An aspartate in a helical stretch of the acyl carrier protein AcpXL, from Betaproteobacteria, is the landmark of this binding site. It lies beside a short loop, with hydrophobic side chains and more acidic ones nearby. An 80-residue minibinder meets this surface mainly with its β-strands. Every complex described here is a computer model, and every binding outcome is a prediction drawn from such models, not a measurement.

Target sequence: MEADEQIIEFLREELRSIKPALPRDWPLAAHFKQDLNLDSLDLVELVARIEQRYELMIPDADLPGFTSLEALHAYIVERVSA

Starting binder sequence: SPYIYVEMEVEKDSPGVSAFFRFDGRNYRVRVLPDEEDGELSAHLVREDGTVTALSENLEILEETDDYYRVRVLVEPAAQ

Folding the sequences together gives this model.
């Protein structure tokens, strides 16, 4: 499994753990708040799991851009690939 | 379990603010975020192991101006 696929799989697994009511499949571009009904606690939990898994410290200023799984994947790829 | 009061200023147009503290050899982060729709503040304790505790019931607004809130958040780091 390629590193990009592993990141996406991790994000899906963690998000389903945080919010078990999520549908089985959802588009990568689905909006966390508007389409998936995530609240601030759900997002902070997901971010904390990302920080722990990839040894990152994600600043508050970056959180507004975390609107979908697609956005998070691109963010993580950029930081762990460099 | 000891309690820590954390005071923070949260600018009204900011994406949020964090305060960091160290307790008993571990690092902690208090992350305070405004709601995108109504601006209501939520507070969270983020631990090194990725666990998060909601602190919004422990958040008190001490002052509100046109530009910022000054808040106090009560934290019990060893709770759990």
């Amino acid at each position: 499994m390629e590193a990009d696929e592993q990141i996406i799989e991790f994000l899906r697994e963690e998000l389903r753990s945080i919010k078990p009511a999520l549908p089985r499949d959802w588009p990568l571009a689905a909006h966390f708040k508007q389409d998936l009904n995530l609240d601030s606690l759900d997002l902070v939990e997901l971010v904390a799991r990302i920080e722990q898994r990839y040894e990152l410290m994600i600043p508050d200023a970056d959180l507004p851009g975390f609107t979908s799984l697609e956005a998070l994947h691109a963010y993580i790829v950029e930081r762990v690939s460099a | 379990s000891p309690y820590i009061y954390v005071e923070m200023e949260v600018e009204k147009d900011s994406p949020g603010v964090s305060a960091f503290f160290r307790f008993d050899g571990r690092n902690y982060r208090v992350r305070v975020l405004p709601d995108e729709e109504d601006g209501e503040l939520s507070a969270h304790l983020v631990r090194e192991d990725g666990t998060v505790t909601a602190l919004s019931e422990n958040l008190e607004i001490l002052e509100e101006t046109d530009d910022y809130y000054r808040v106090r958040v009560l934290v019990e780091p060893a709770a759990q």

In the starting model, the binder's Ser18, Arg29 and Arg31 surround that aspartate, the target's Asp60. Each round mutates the binder and compares the variant with the parent, the best design up to that point.

## Round 1: Pro15→Ala

The binder's Pro15 sits in a loop, resting against the target's Asp60, Ala61 and Pro64. Here's what Pro15→Ala does in the model: it leaves affinity about unchanged. Alanine loses touch with Asp60 but still reaches Ala61 and Pro64, so a small nonpolar side chain seems sufficient. The parent keeps its proline.

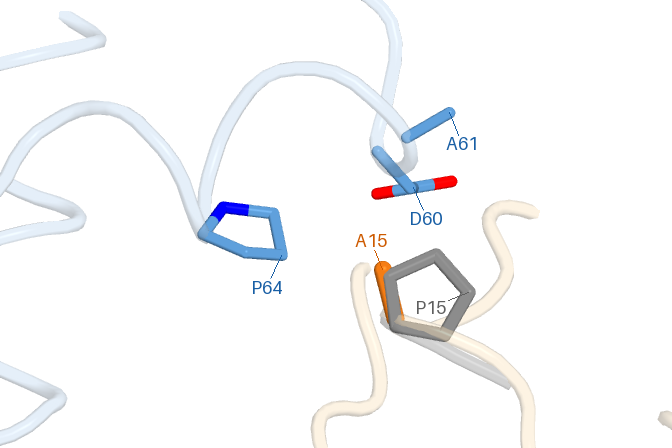
Pro15→Ala beside the target's Asp60, Ala61 and Pro64, with the old side chain gray, the new one orange and target residues blue. These views use one predicted model apiece and draw its polar contacts as dashes; the text counts only contacts that most of the models share.

## Round 2: Gly16→Asp

Gly16, on the binder's second strand, only grazes the target's Asp60. As a result of Gly16→Asp, much of the predicted affinity is lost. The variant finds no reliable placement on the target, plausibly because the new carboxylate and Asp60 repel each other.

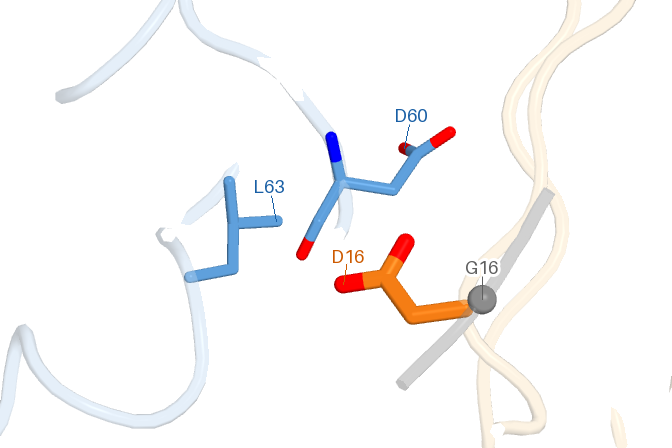
Gly16→Asp laid onto the parent's pose, with the target's Asp60 and Leu63.

## Round 3: Leu33→Lys

Leu33, on the binder's third strand, lies against the target's Leu63. The predicted effect of Leu33→Lys on binding is strongly negative, and the model cannot settle on a complex. Even an acidic target has greasy patches, and a charged amine is probably a poor partner for this one.

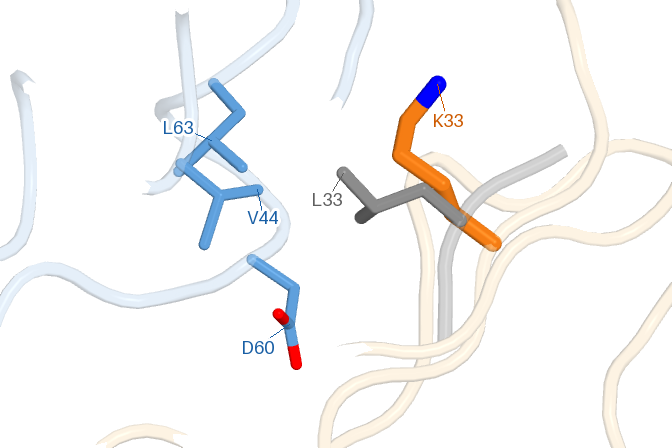
Leu33→Lys laid onto the parent's pose, with the target's Val44, Asp60 and Leu63.

## Round 4: Gly16→Ala/Val17→Pro/Glu37→Asp/Ala78→Leu

The binder's Gly16 and Val17 brush the target's Asp60 from the second strand. In the loops, Glu37 skims the target's Lys33 and Ala78 has no lasting contact. Modelled with the target, this variant is seemingly a much weaker binder, with no dependable pose. Proline lacks the backbone NH that strands use for pairing, which makes Val17→Pro a suspect, though no mutation is isolated.

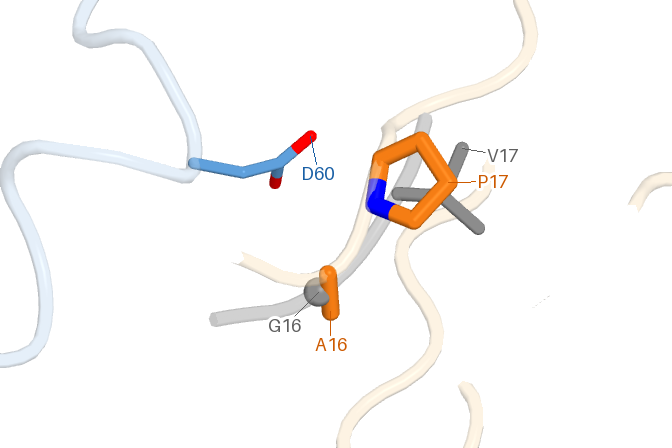
Gly16→Ala/Val17→Pro laid onto the parent's pose, with the target's Asp60.

## Round 5: Pro15→Tyr/Ser18→Lys/Glu36→Arg/Glu37→Gly

The binder's Pro15 touches the target's Asp60, Ala61 and Pro64, while Ser18, on the second strand, hydrogen-bonds to Asp60 through both backbone and side chain. Its loop residues Glu36 and Glu37 lie at the fringe of the target's Lys33. After these mutations, the binder is predicted to bind far more loosely. No trustworthy complex emerges. Removing the serine hydroxyl or crowding the loop with tyrosine could each be responsible.

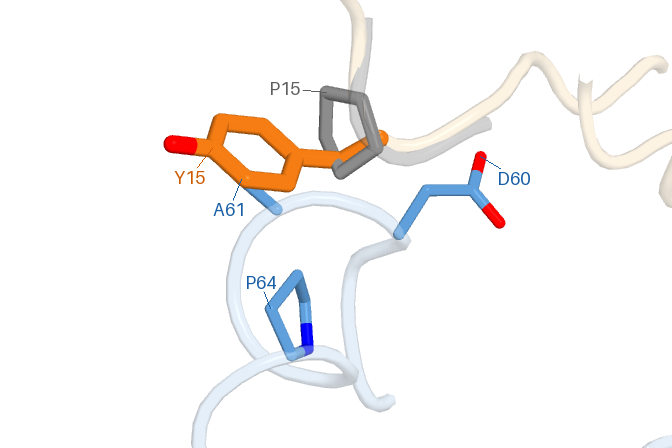
Pro15→Tyr in the variant laid onto the parent's pose, with the target's Asp60, Ala61 and Pro64.

## Round 6: Gly16→Ile/Val17→Glu/Arg29→Tyr/Ala54→Ser

Arg29, on the binder's third strand, forms salt bridges with the target's Glu51 and Asp60 and hydrogen-bonds to its Ile58 backbone. The binder's Gly16 and Val17 graze Asp60, and Ala54, on the fifth strand, meets the target's Leu41. For this variant, the modelled interface binds worse.

Tyr29 touches and hydrogen-bonds to Glu51 but cannot form salt bridges, Glu17 brings a like charge near Asp60, and Ser54 lets go of Leu41. Ile16 settles against the target's Asp60, Leu63 and Pro64, while the binder's Pro15 loses its contacts and its Leu33 gains the target's Ser40 and Val44. The extra packing apparently fails to repay these losses.

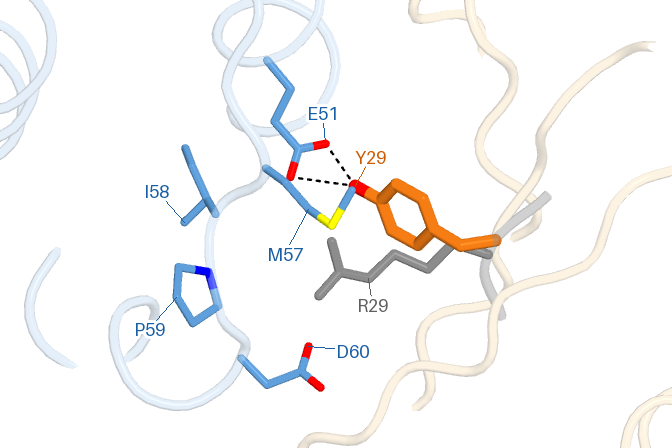
Arg29→Tyr with the target's Glu51, Met57, Ile58, Pro59 and Asp60.

## Round 7: Glu48→Arg

The binder's Glu48 lies in a loop, just within reach of the target's Gln52. Here's what Glu48→Arg does to this binder: it lowers predicted affinity. Arginine stays equally marginal to Gln52, so the contacts do not explain the drop.

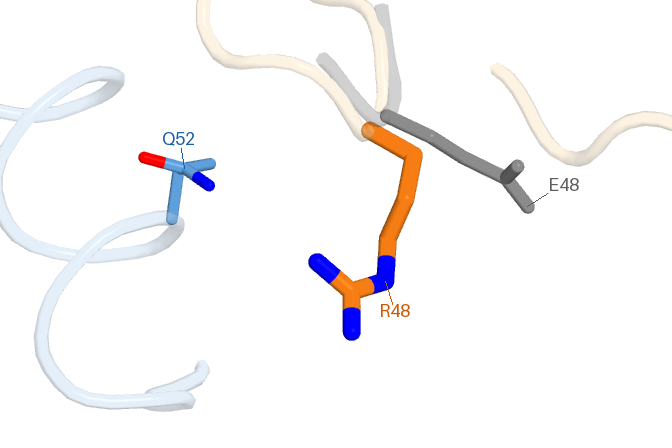
Glu48→Arg with the target's Gln52.

## Round 8: Arg31→Thr

Arg31, on the binder's third strand, lies against the target's Val44 and Leu63, hydrogen-bonds to its Ile58 backbone and forms a salt bridge with Asp60. As a result of Arg31→Thr, predicted affinity falls steeply, and the placement becomes uncertain. Threonine is presumably too short for the packing and has no charge to offer Asp60.

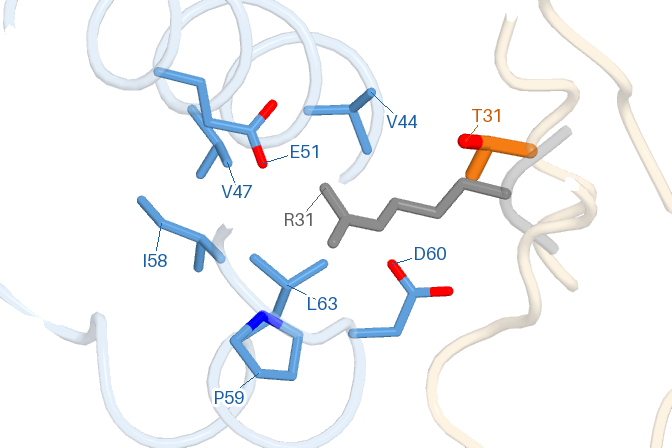
Arg31→Thr with the target's Val44, Val47, Glu51, Ile58, Pro59, Asp60 and Leu63.

## Round 9: Arg29→Leu

The binder's Arg29 links the target's Glu51, Asp60 and Ile58 backbone. The computed effect of Arg29→Leu on binding is sharply negative. No convincing complex forms, probably because leucine supplies neither charge nor side-chain hydrogen bonds to this polar cluster. The tyrosine of round 6 could at least bond to Glu51.

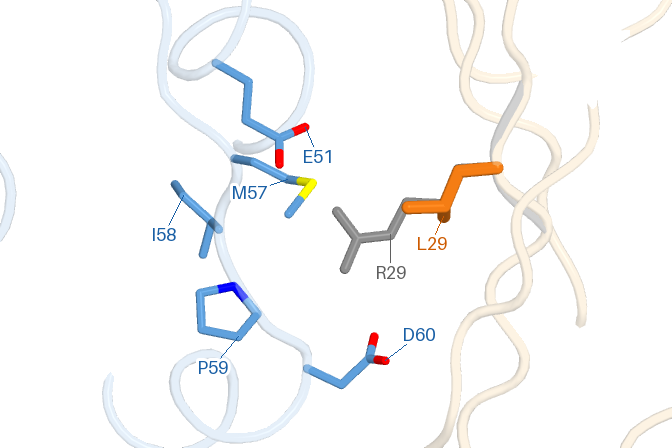
Arg29→Leu laid onto the parent's pose, with the target's Glu51, Met57, Ile58, Pro59 and Asp60.

## Round 10: Arg31→Lys

The binder's Arg31 combines its salt bridge to the target's Asp60 with contacts to Val44, Leu63 and the Ile58 backbone. The Arg31→Lys variant, modelled in complex, is seemingly a far weaker binder.

Lysine keeps only the salt bridge. The binder's Arg29 also loses Asp60 and the Ile58 backbone, gaining contact with the target's Met57. Charge alone appears insufficient: arginine's flat guanidinium group can donate hydrogen bonds in several directions while packing with its faces.

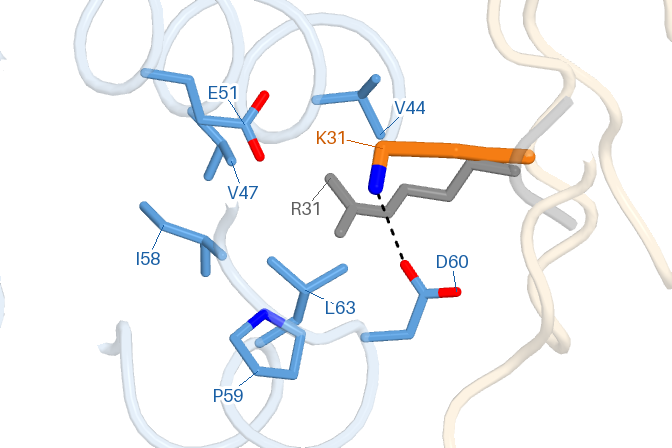
Arg31→Lys with the target's Val44, Val47, Glu51, Ile58, Pro59, Asp60 and Leu63.

## Round 11: His44→Lys

His44, on the binder's fourth strand, covers the target's Leu41 and Val44. After His44→Lys, the binder is expected to bind much more loosely, and its position on the target is unresolved. A flexible, charged chain likely suits this hydrophobic helix face less well than a flat ring.

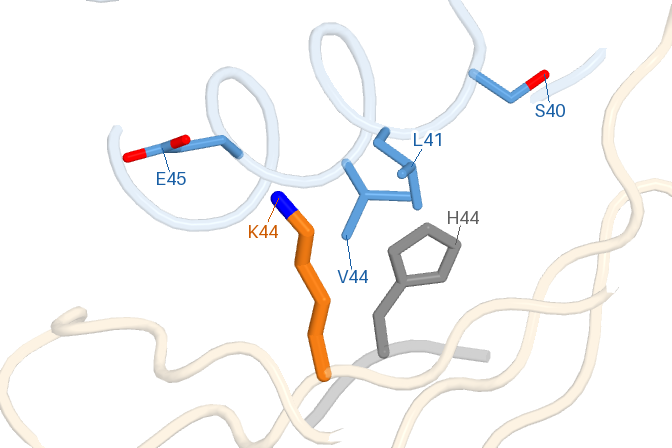
His44→Lys with the target's Ser40, Leu41, Val44 and Glu45.

## Round 12: Val52→Thr

Val52, on the binder's fifth strand, nestles against the target's Val44 and Glu45. For the Val52→Thr variant, the interface is predicted to bind far worse.

Threonine keeps both contacts and adds backbone and side-chain hydrogen bonds to Glu45. However, the binder's Arg29 loses the target's Asp60 and Ile58 backbone, and its Arg31 loses Val44. The new bonds may pull the binder out of register, so a local gain needs checking against the whole interface.

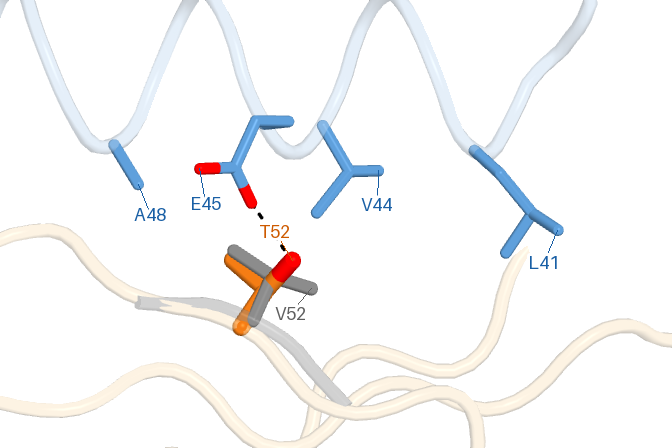
Val52→Thr with the target's Leu41, Val44, Glu45 and Ala48.

## Round 13: Pro34→Ile

Pro34, on the binder's third strand, makes no persistent contact with the target. Here's what Pro34→Ile does in the model: it raises affinity. Isoleucine makes no such contact either, and the binder's Pro15 slips off the target's Asp60, so contacts do not explain the gain. A β-branched residue with a backbone NH may steady the strand. This variant becomes the parent.

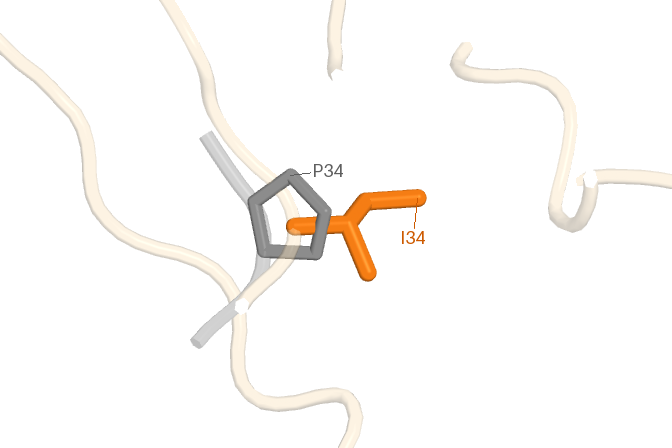
Pro34→Ile, with no target residue close enough to draw.

## Round 14: Pro15→Gly/Ile34→Pro/Ser42→Ile/Ala79→Leu

The binder's Pro15 now touches the target's Ala61 and Pro64, and Ser42, on the fourth strand, hydrogen-bonds to the target's Ser40. Ile34 and the loop residue Ala79 have no regular partner. As a result of these mutations, a great deal of predicted affinity is lost.

Gly15 only skims the target, and Ile42 cannot keep the hydrogen bond. The binder's Asp35 loses its salt bridge to the target's Lys33 and its Ala54 leaves Leu41, although its Leu33 gains the target's Val44. Undoing round 13 probably contributes, but the blame cannot be divided.

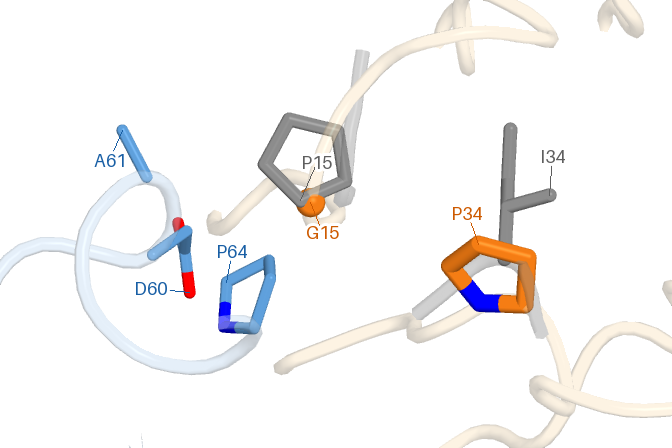
Pro15→Gly/Ile34→Pro with the target's Asp60, Ala61 and Pro64.

## Round 15: Gly50→Ala

Gly50, on the binder's fifth strand, lightly touches the target's Ala48 and Gln52. The predicted effect of Gly50→Ala on binding is positive. Alanine fits against the target's Ala48, Arg49 and Gln52, suggesting that its methyl group fills a small gap along the helix. Ala50 joins Ile34 in the parent.

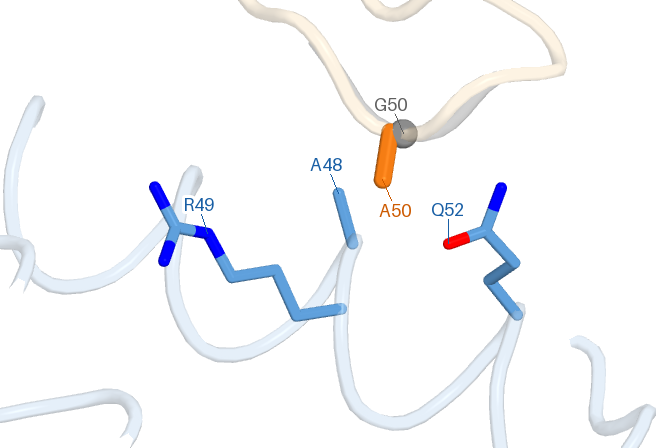
Gly50→Ala with the target's Ala48, Arg49 and Gln52.

## Round 16: Tyr28→Phe

Tyr28, on the binder's third strand, does not consistently touch the target. The modelled Tyr28→Phe variant is seemingly no different as a binder. Phenylalanine also stays out of the interface, so the hydroxyl appears to matter little. The parent keeps its tyrosine.

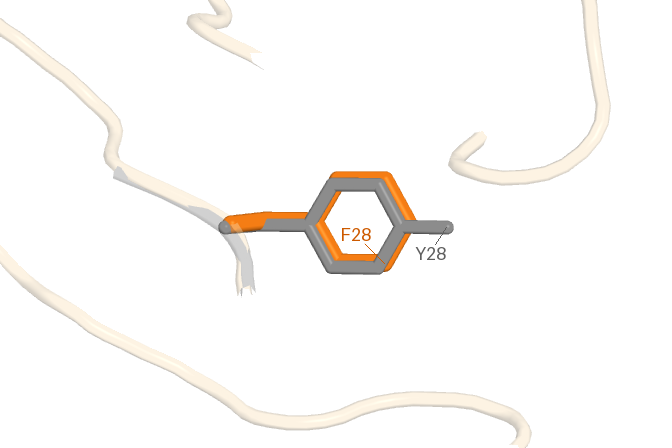
Tyr28→Phe, with no target residue near enough to show.

## Round 17: Val17→Ala/Glu37→Asp/His44→Phe/Ala54→Asp

In the current parent, the binder's His44 hydrogen-bonds to the target's Ser40 and covers Leu41 and Val44. Its Ala54 touches Leu41, Val17 grazes Asp60, and Glu37 has no stable partner. After these mutations, the binder is predicted to bind tighter.

Phe44 spreads over the target's Ser40, Leu41 and Val44, while Ala17 and Asp54 make only glancing contact. Asp37 takes over the salt bridge to the target's Lys33 from the binder's Asp35. The binder's Arg31 gains a salt bridge to Glu51, and its Ser42 loses the bond to Ser40. A more hydrophobic ring on this patch is an appealing explanation, but no mutation can be credited alone. All four enter the parent.

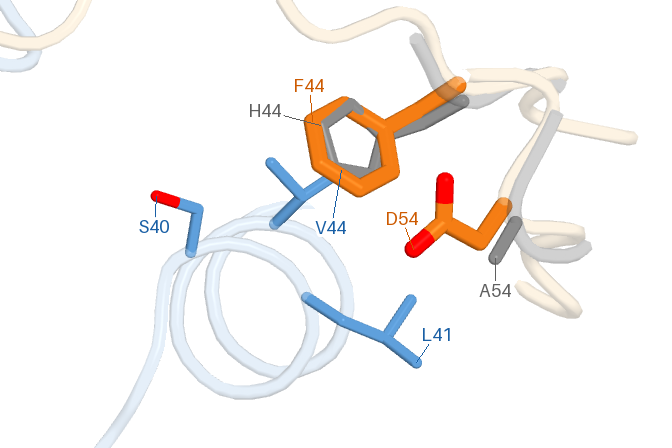
His44→Phe/Ala54→Asp with the target's Ser40, Leu41 and Val44.

## Round 18: Glu48→Asp

The binder's Glu48 remains at the edge of the target's Gln52. For the Glu48→Asp variant, the modelled interface binds about the same, and the parent stands. Aspartate is just as peripheral. Together with round 7, this hints that charge matters more than length here.

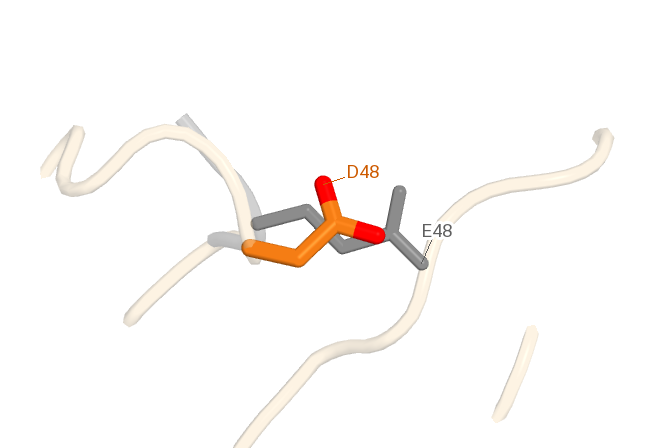
Glu48→Asp, with no target residue close enough to draw.

## Round 19: Pro15→Val/Ala17→His/Leu33→His/Phe44→Ile

The binder's Pro15 rests on the target's Ala61 and Pro64, and Ala17 brushes Asp60. Its Leu33 meets Leu63, and Phe44 covers Ser40, Leu41 and Val44. Here's what these mutations do together: they greatly lower predicted affinity, leaving no credible pose. A polar residue against Leu63 and the loss of the aromatic ring are both plausible causes. The parent is retained.

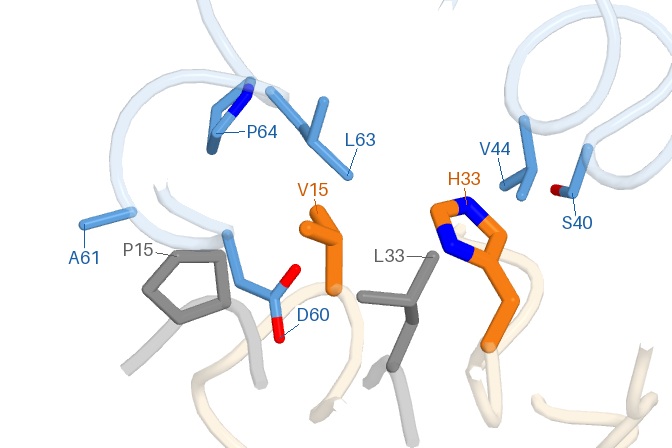
Pro15→Val/Leu33→His with the target's Ser40, Val44, Asp60, Ala61, Leu63 and Pro64.

## What the target wants

The best design comes from round 17 and carries Val17→Ala/Pro34→Ile/Glu37→Asp/His44→Phe/Gly50→Ala/Ala54→Asp. It is predicted to bind far better than the starting design, with a confidently modelled interface.

Final binder sequence: SPYIYVEMEVEKDSPGASAFFRFDGRNYRVRVLIDEDDGELSAFLVREDATVTDLSENLEILEETDDYYRVRVLVEPAAQ

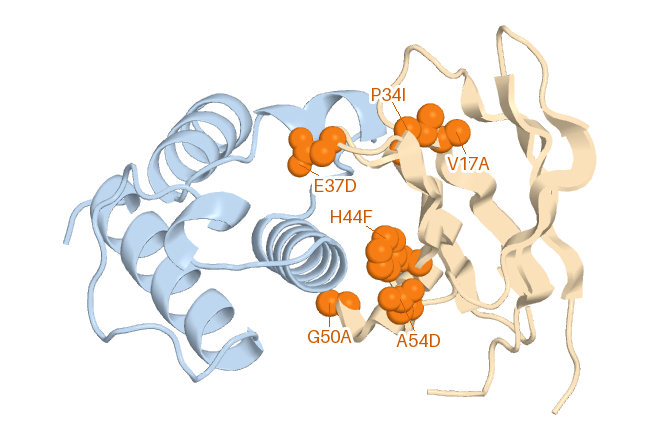
The final complex, with the target pale blue, the binder pale orange and side chains that differ from the start as orange spheres.

Above all, the predictions favor arginines at binder positions 29 and 31, each engaging the target's Glu51, Asp60 and Ile58 backbone. Even lysine falls short at 31. The binder's Ser18 adds hydrogen bonds to Asp60, though it is never mutated alone.

Around this polar core, the models favor nonpolar binder side chains: leucine at 33 against the target's Leu63, a ring at 44 over Leu41 and Val44, and valine at 52 beside Val44 and Glu45. Small residues suit the rim, with proline or alanine at 15 and alanine at 50. The binder's Phe20 against the target's Met57 and its Asp37 paired with Lys33 are part of the best model, but neither is tested separately. Away from the contacts, isoleucine is preferred to proline at binder position 34.

The predictions argue against an acid at binder position 16, close to the target's Asp60, against lysine on the hydrophobic patches, and against arginine at binder position 48. They also disfavor extra hydrogen bonds that come at the expense of the two central arginines.